Mutating an antibody Fv against a phage head-tail adaptor

The target is the phage head-tail adaptor from Mahella australiensis: MYWVVKAMDAIDAMIAATNNLIAENPSKISIHRTEYIEDENGGRKKVEITLPPFSGRLVPSAAKPQMVRDEAGGLVRASWTLIAPPEADIRVGSDVEDTFIVNGQTFKVVGVIYRKWHDQAYAIHAEAEVML

The starting Fv, numbered sequentially along each chain, is: VH: QVQLQQSDAELVKPGASVKISCKASGYNIFFEFMHWVKQKPEQGLEWIGYIVPLADLTKYNEKFKGKATLTADKSSSTAYMQLNSLTSEDSAVYFCKMEDGGYWGQGTTLTVSS VL: DIVMTQSQKFMSTSLGNRVSVTCKASQNVDDELAWFQQKPGQSPKTLIYSASNRASGVPDRFTGSGSGTDFTLTINNVQSEDLAEYFCQQSYSEPFTFGGGTKLEIK

Backbone model:
């Protein structure tokens, strides 16, 4: 019996590899989401929720290595990448603000990239900036 | 601006080995499916395999098992292909190619001459 | 292995014409089909992925169509810079095989 090896077989390995990478240095991430939705009168209504937590891994952004000074004059890295499982709910947009806290520092999500193989996601790379 | 830069052309004797590099700039290959392709005028294009550094996963066209070995260096964002036991049939242009965005390296010409 | 056949090895046309390059798979490959352009002395350039999606920066005069076993790359309003060889490749099943190529000449 001869089998055709489908390209989709790699997706499970990639999801497992993402989870293993996160597990090497995990953070518990609870997304705090602020949404602005239209009310009955054409105005804007602010809605805030905190989403169920997930394990993610926060690493310095390779694309934006910029340092900034905090209020105490110390140097901190402004841009970070949050590596998340593909099922995590992380958003960016004009009507939504996602934030999260790691080690007492608040981060704002400024970009979301789905890493895909044959149109199936195996990881999320969320670009985040430190909020000072 | 993703760019794949391959190592220079190689002229080698039969039986030798070579290691061709493919360095990505503007992109982190750790999360990438990096493919390798062989091009000969008579035989066209052949898919050699891919490496995904994140999963430490390699897949090979059966024709190239034992001939090619794919590796990657996460810290330098560089993929490598080693070709062993070279013969004149291995003389070709070799390309690396990213899955995401479909970017190709410029090619590395390998000439195996007795 | 899935055999990809491009029955036309050579094609010749004039500026402004419409040409169609065909590619036939020996087995179903769904929409897992890409088209590449290779100009003389250059590396290939990805034109179409998933049978019909243009890669970034590819002019909309290039269109891909088909699914299953029969695929077509259509070049409308052929320009002088379209002088190239065109290849298909399936990515449905390993090994990911290429077609033999079609060389387009422009009179």
């Amino acid at each position: 019996m001869y089998w055709v090896v489908k390209a989709m077989d790699a997706i499970d390995a990639m999801i497992a590899a993402t989870n293993n990478l996160i597990a090497e240095n995990p953070s518990k991430i609870s997304i705090h989401r602020t949404e602005y939705i239209e009310d009955e009168n054409g105005g804007r209504k602010k809605v805030e929720i905190t989403l169920p937590p997930f394990s993610g891994r926060l690493v310095p952004s390779a694309a934006k290595p910029q340092m900034v000074r905090d209020e105490a004059g110390g140097l901190v890295r402004a841009s970070w990448t949050l590596i998340a499982p593909p099922e995590a709910d992380i958003r960016v947009g004009s009507d939504v603000e996602d934030t999260f806290i790691v080690n007492g520092q608040t981060f704002k999500v400024v970009g979301v990239i789905y890493r895909k193989w044959h149109d199936q996601a195996y990881a999320i790379h969320a670009e985040a900036e430190v909020m000072l | 601006q993703v760019q794949l830069q391959q190592s220079d052309a190689e002229l080698v004797k039969p039986g030798a080995s070579v290691k061709i590099s493919c360095k990505a700039s503007g992109y982190n290959i750790f999360f990438e499916f990096m493919h390798w392709v062989k091009q000969k005028p008579e035989q066209g294009l052949e898919w050699i395999g891919y490496i995904v550094p994140l999963a430490d996963l390699t897949k090979y066209n059966e024709k190239f098992k034992g001939k090619a070995t794919l590796t990657a260096d996460k810290s330098s964002s560089t993929a490598y292909m080693q070709l062993n036991s070279l013969t004149s049939e291995d003389s070709a242009v070799y390309f690396c190619k990213m899955e995401d965005g479909g970017y190709w390296g410029q090619g590395t010409t390998l000439t195996v001459s007795s | 292995d899935i055999v990809m056949t491009q029955s036309q090895k050579f094609m010749s046309t004039s500026l402004g014409n419409r040409v169609s390059v065909t590619c036939k798979a020996s087995q179903n490959v769904d929409d897992e089909l890409a088209w590449f352009q290779q100009k003389p002395g250059q590396s290939p350039k990805t034109l179409i992925y998933s049978a019909s999606n243009r890669a970034s920066g590819v002019p909309d005069r290039f269109t891909g169509s088909g699914s299953g076993t029969d695929f077509t790359l259509t070049i409308n309003n052929v320009q002088s810079e379209d002088l190239a060889e065109y290849f298909c490749q399936q990515s449905y099943s390993e090994p990911f095989t290429f077609g033999g190529g079609t060389k387009l000449e422009i009179k």

All structures and effects described here are computed predictions, not measurements.

Step 1. VH V52L, in CDR-H2, is predicted to weaken the interaction greatly relative to the incumbent, the best design so far and here the starting Fv. V52 rests against M14 on a target helix. The variant cannot be placed reliably on the target, perhaps because leucine does not fit among its present neighbours.

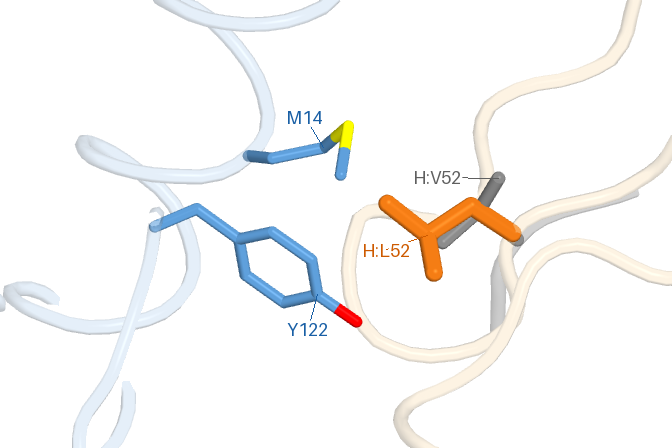
VH V52L beside target M14 and Y122, with the old side chain gray, the new one orange and target residues blue. These views use one predicted model apiece and draw its polar contacts as dashes; the text goes by what most predictions agree on, which may be fewer bonds.

Step 2. The VH F33L and L54Y variant is predicted to perform far worse than the incumbent. F33, in CDR-H1, contacts target A10, M14, W117 and Y122, while L54, in CDR-H2, contacts target M14, A17, L21 and Y122. Both thus bridge helix and strand. No dependable complex emerges, and the two effects cannot be separated.

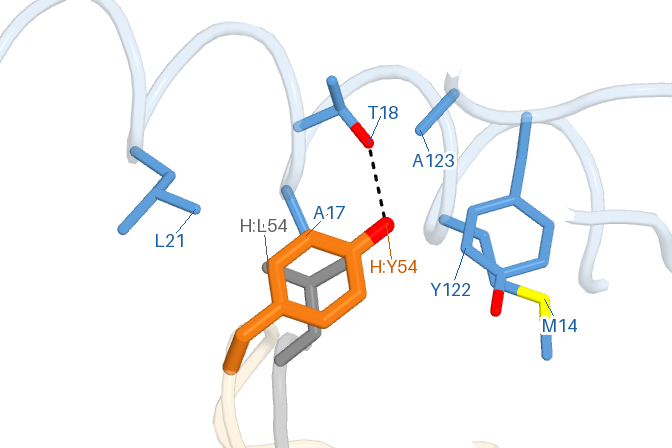
VH L54Y with target M14, A17, L21 and Y122.

Step 3. VL Y92M and S93R, in CDR-L3, leave predicted binding about unchanged, so the incumbent stays. Y92 lies against target K6 and shares a backbone hydrogen bond with A7; S93 bonds to the backbone of target V5. Neither replacement holds a lasting contact, and the contacts do not explain why this costs so little.

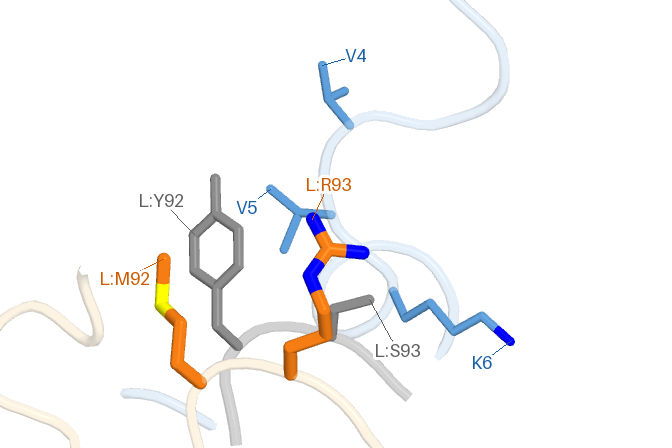
VL Y92M and S93R with target V4, V5 and K6.

Step 4. With VH L54F and VL S93Y, the modelled interaction gains greatly in strength, and this variant becomes the incumbent. F54 keeps target M14, A17 and Y122 but releases L21. Y93 exchanges the serine's hydrogen bond for packing against target V4 and K6, and VL E94 now packs against target V5. The rings plausibly bury more nonpolar surface, though neither can be credited alone.

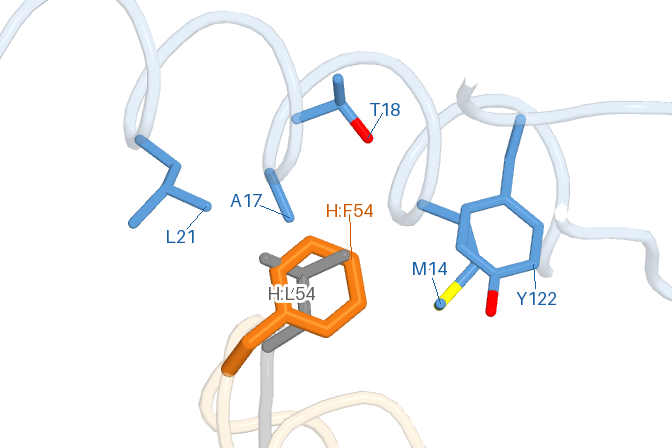
VH L54F with target M14, A17, L21 and Y122.

Step 5. The VL Y92G and Y93R variant is expected to perform far worse than the incumbent. Its new residues lose their hold on target V4, K6 and A7. Glycine offers no side chain and loosens the backbone, while arginine puts positive charge near target K6. Either may contribute, although arginine was tolerated in the different setting of step 3.

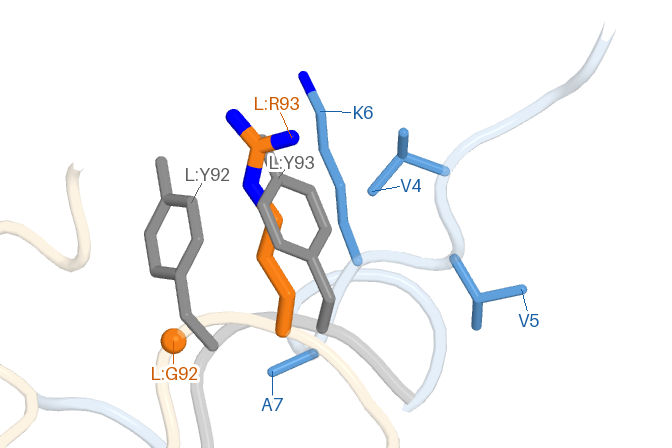
VL Y92G and Y93R with target V4, V5, K6 and A7.

Step 6. Against the incumbent, VL Y93K and E94Y are predicted to give a poorer binder. K93 keeps target V4 but loses K6. Y94 gives up the backbone hydrogen bond and packing with target V5, instead touching A7 and D9 and hydrogen bonding to D9. New salt bridges, from VH K59 to target D9 and VL D30 to target K6, apparently do not compensate.

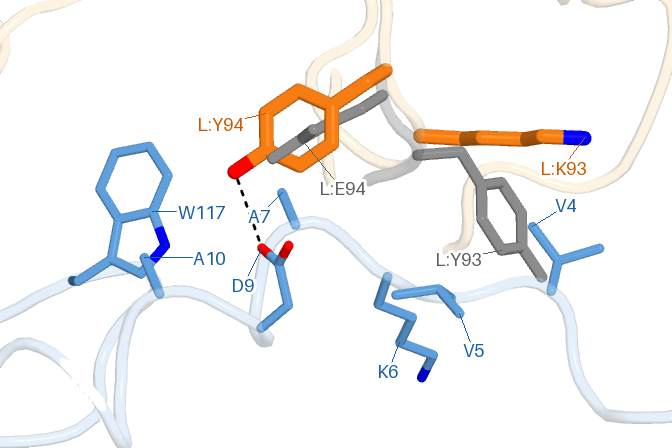
VL Y93K and E94Y with target V4, V5, K6, A7 and D9.

Step 7. With VH F33Y and V52I, the predicted interaction falls far below the incumbent's. F33 sits against target M14, W117 and Y122, and V52 also touches M14. The variant has no trustworthy placement. Adding a hydroxyl and a methyl group may overcrowd this shared patch.

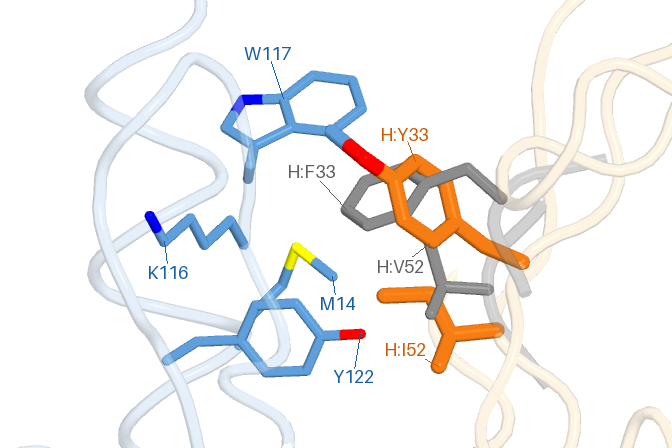
VH F33Y and V52I with target M14, W117 and Y122.

Step 8. The VH F33M variant is predicted to perform better than the incumbent and replaces it. Methionine keeps target W117 but leaves M14 and Y122. VH F31 gains target I83 and loses its backbone bond to Y122, while VH Y50 and V52 ease away from target W117 and M14, respectively. Contacts alone do not explain the gain; a slender, flexible side chain may let the surfaces settle more comfortably.

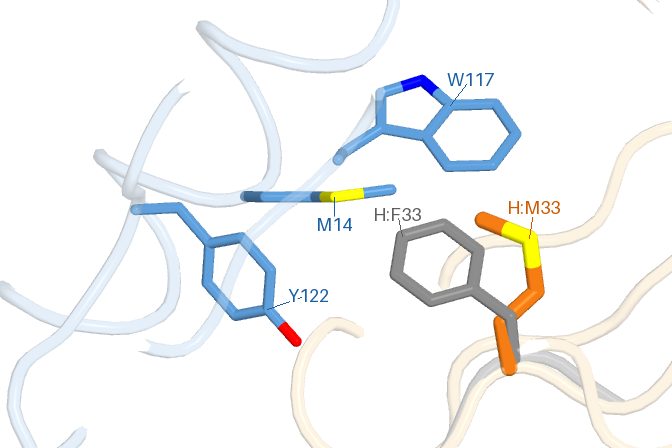
VH F33M with target M14, W117 and Y122.

Step 9. VH L57V and VL Y92K are predicted to make a much poorer binder than the incumbent. In CDR-H2, L57 leans on target M14, whereas the shorter valine only grazes A13. K92 preserves the backbone bond to target A7 but brings a like charge near K6. Either could be costly, even though VH M33 and A55 now reach target M14.

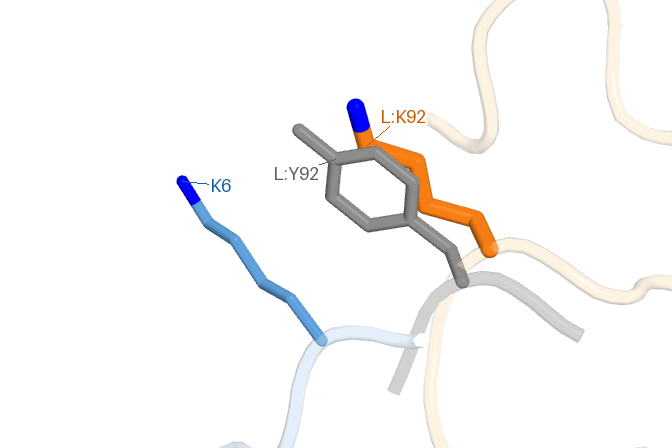
VL Y92K with target K6.

Step 10. With VH V52L and VL E32D, the computed interaction gains strength, and both mutations pass into a new incumbent. L52 packs against target M14, which valine was only brushing. D32, in CDR-L1, retains the hydrogen bond and packing with target H118. VH Y50 regains target W117 and VH F54 gains T18, while VH F31 loses its backbone bond to R115. V52L alone was harmful in step 1, so the intervening F33M may have made room for it, though E32D could also account for the gain.

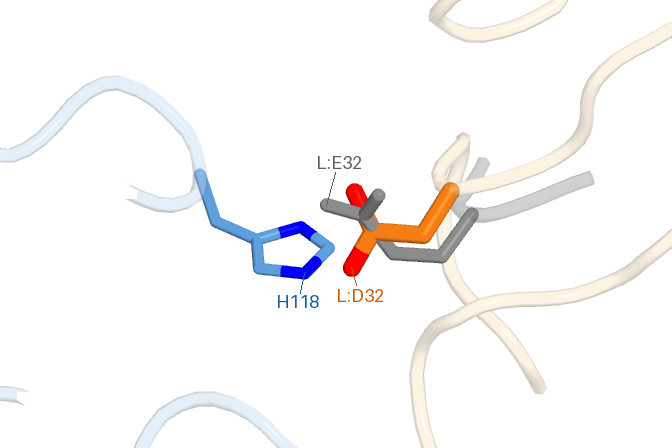
VL E32D with target H118.

Step 11. The VH M33W and E99M variant is predicted to perform far worse than the incumbent. M33 and the CDR-H3 residue E99 both lie against target W117, and once they are replaced the complex cannot be modelled with confidence. Tryptophan may be too bulky here, but removing the glutamate could also matter.

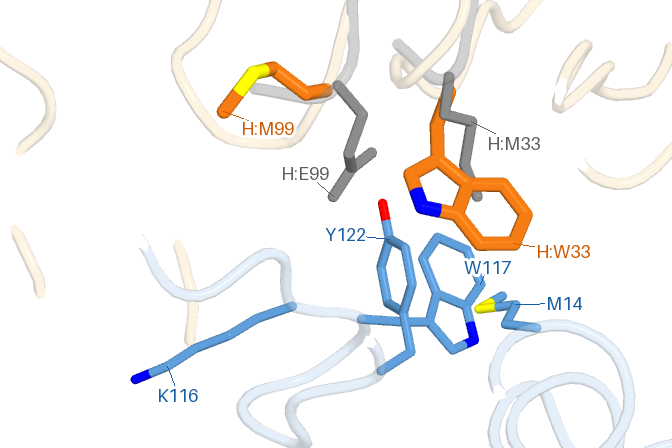
VH M33W and E99M with target M14, W117 and Y122.

Step 12. VH F54Y alone is expected to leave the Fv a much poorer binder than the incumbent. Tyrosine keeps the contacts with target A17, T18 and Y122 and adds a hydrogen bond to T18. VH M33 and L52 also gain target M14 and Y122, respectively. The contacts do not reveal the penalty; possibly the new bond cannot repay the cost of stripping water from the hydroxyl.

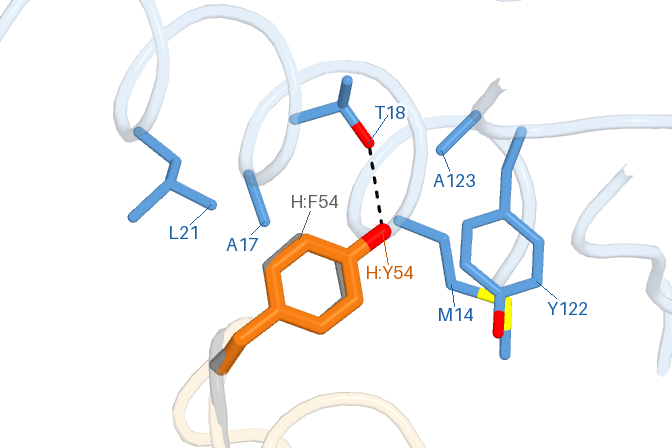
VH F54Y with target A17, T18 and Y122.

Step 13. With VH F31D and VL F96Y, the modelled interaction is far weaker than the incumbent's. F31, in CDR-H1, nestles among target L21, I83 and H125. Aspartate keeps only H125 of these and forms a backbone bond to target R115. Y96, in CDR-L3, still contacts target A7 and W117. Lost hydrophobic packing at VH 31 is a likely cause, though the added hydroxyl may contribute.

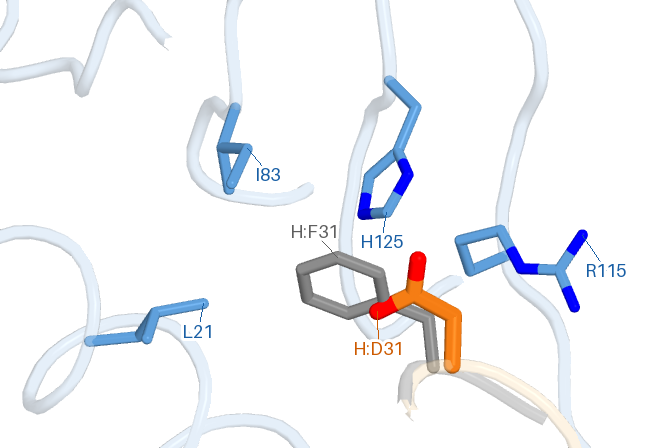
VH F31D with target L21, I83, R115 and H125.

Step 14. The VH F31L and F54Y variant is predicted to perform far worse than the incumbent. L31 touches target H125 but falls short of L21 and I83. Y54 again bonds to target T18 and now reaches L21 too. Since F54Y is very damaging by itself, the cost of F31L remains uncertain.

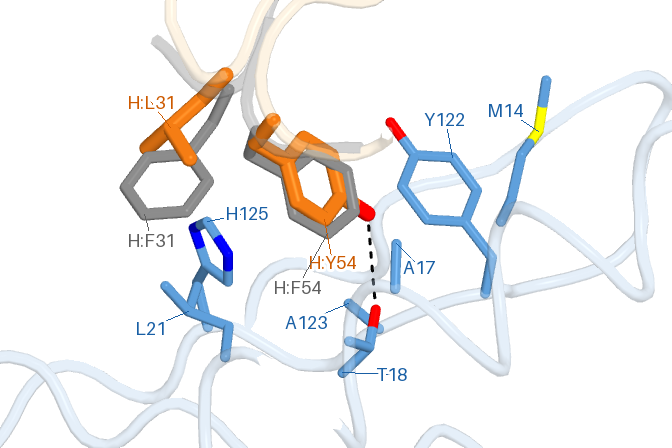
VH F31L and F54Y with target T18, L21, Y122 and H125.

Step 15. Against the incumbent, VH A55G and VL S91N are predicted to yield a much poorer binder. G55, in CDR-H2, skims target A17 as alanine did. N91, in CDR-L3, keeps the backbone bond to target H118 and adds packing there, and nearby VH residues gain contacts with target M14 and L21. None of this explains the loss, which might reflect glycine loosening CDR-H2.

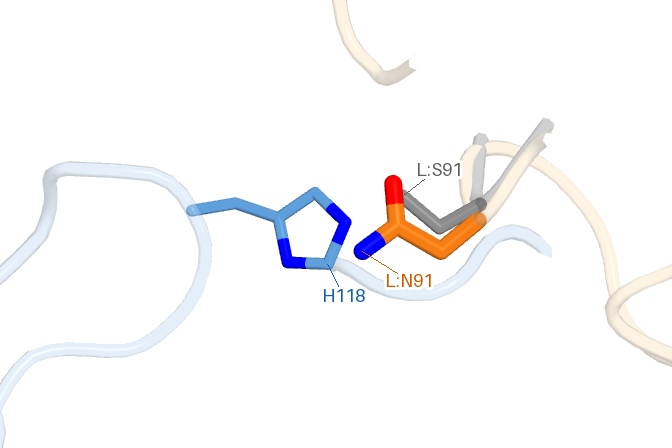
VL S91N with target H118.

Step 16. With VH D100Y and VL S91D, the predicted interaction roughly keeps its strength, and the incumbent is retained. D100, in CDR-H3, began in a salt bridge with target R115 but now scarcely meets it, so tyrosine's lack of a stable contact probably costs little. D91 keeps the backbone bond to target H118 and also packs against it.

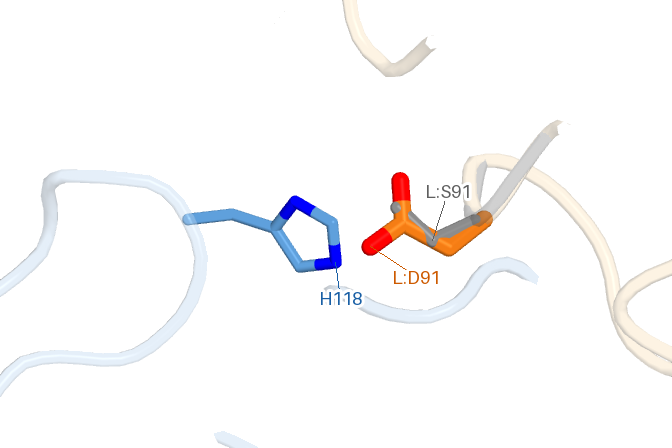
VL S91D with target H118.

Step 17. The VL Y93F variant is predicted to perform on par with the incumbent, which stays. Both rings lie against target V4 and K6, suggesting that the hydroxyl is dispensable.

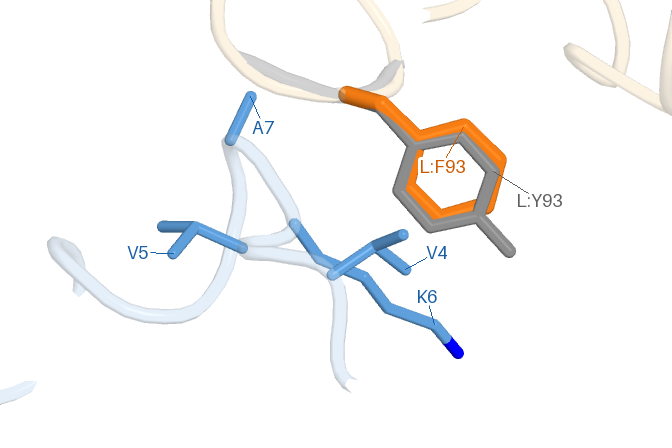
VL Y93F with target V4, V5, K6 and A7.

The best design is the incumbent from step 10, carrying VH F33M, V52L and L54F with VL E32D and S93Y. Its interface is modelled with confidence, and it is predicted to bind far better than the starting Fv.

Its sequence is: VH: QVQLQQSDAELVKPGASVKISCKASGYNIFFEMMHWVKQKPEQGLEWIGYILPFADLTKYNEKFKGKATLTADKSSSTAYMQLNSLTSEDSAVYFCKMEDGGYWGQGTTLTVSS VL: DIVMTQSQKFMSTSLGNRVSVTCKASQNVDDDLAWFQQKPGQSPKTLIYSASNRASGVPDRFTGSGSGTDFTLTINNVQSEDLAEYFCQQSYYEPFTFGGGTKLEIK

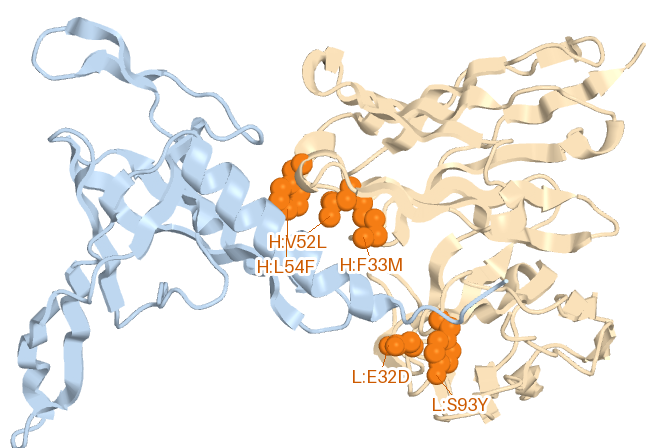
The final complex, with the target pale blue, the Fv pale orange and side chains that differ from the start as orange spheres.

The predictions favor closely fitted nonpolar side chains where the target's helix meets its strands. These are phenylalanine at VH 31 for target L21, I83 and H125, phenylalanine at VH 54 for target A17, T18 and Y122, and leucines at VH 52 and 57 for target M14. Methionine is preferred at VH 33, joining VH Y50, VH E99 and VL F96 around target W117. Leucine at VH 52 is supported only alongside the other retained mutations.

Along the target's N-terminal loop, the predictions favor an aromatic ring at VL 93 against V4 and K6, with backbone hydrogen bonds from VL 92 and 94 to target A7 and V5. The best design also uses acidic side chains at VH 32 for target R115 and VL 32 for target H118, which the backbone of VL 91 holds as well.

The clearest thing to avoid is a hydroxyl on the VH 54 ring. Evidence from paired mutations also argues, less firmly, against larger rings at VH 33, smaller residues at VH 31 or 57, glycine at VH 55 or VL 92, and lysine near target K6. Additional contacts do not by themselves improve predicted binding to this target.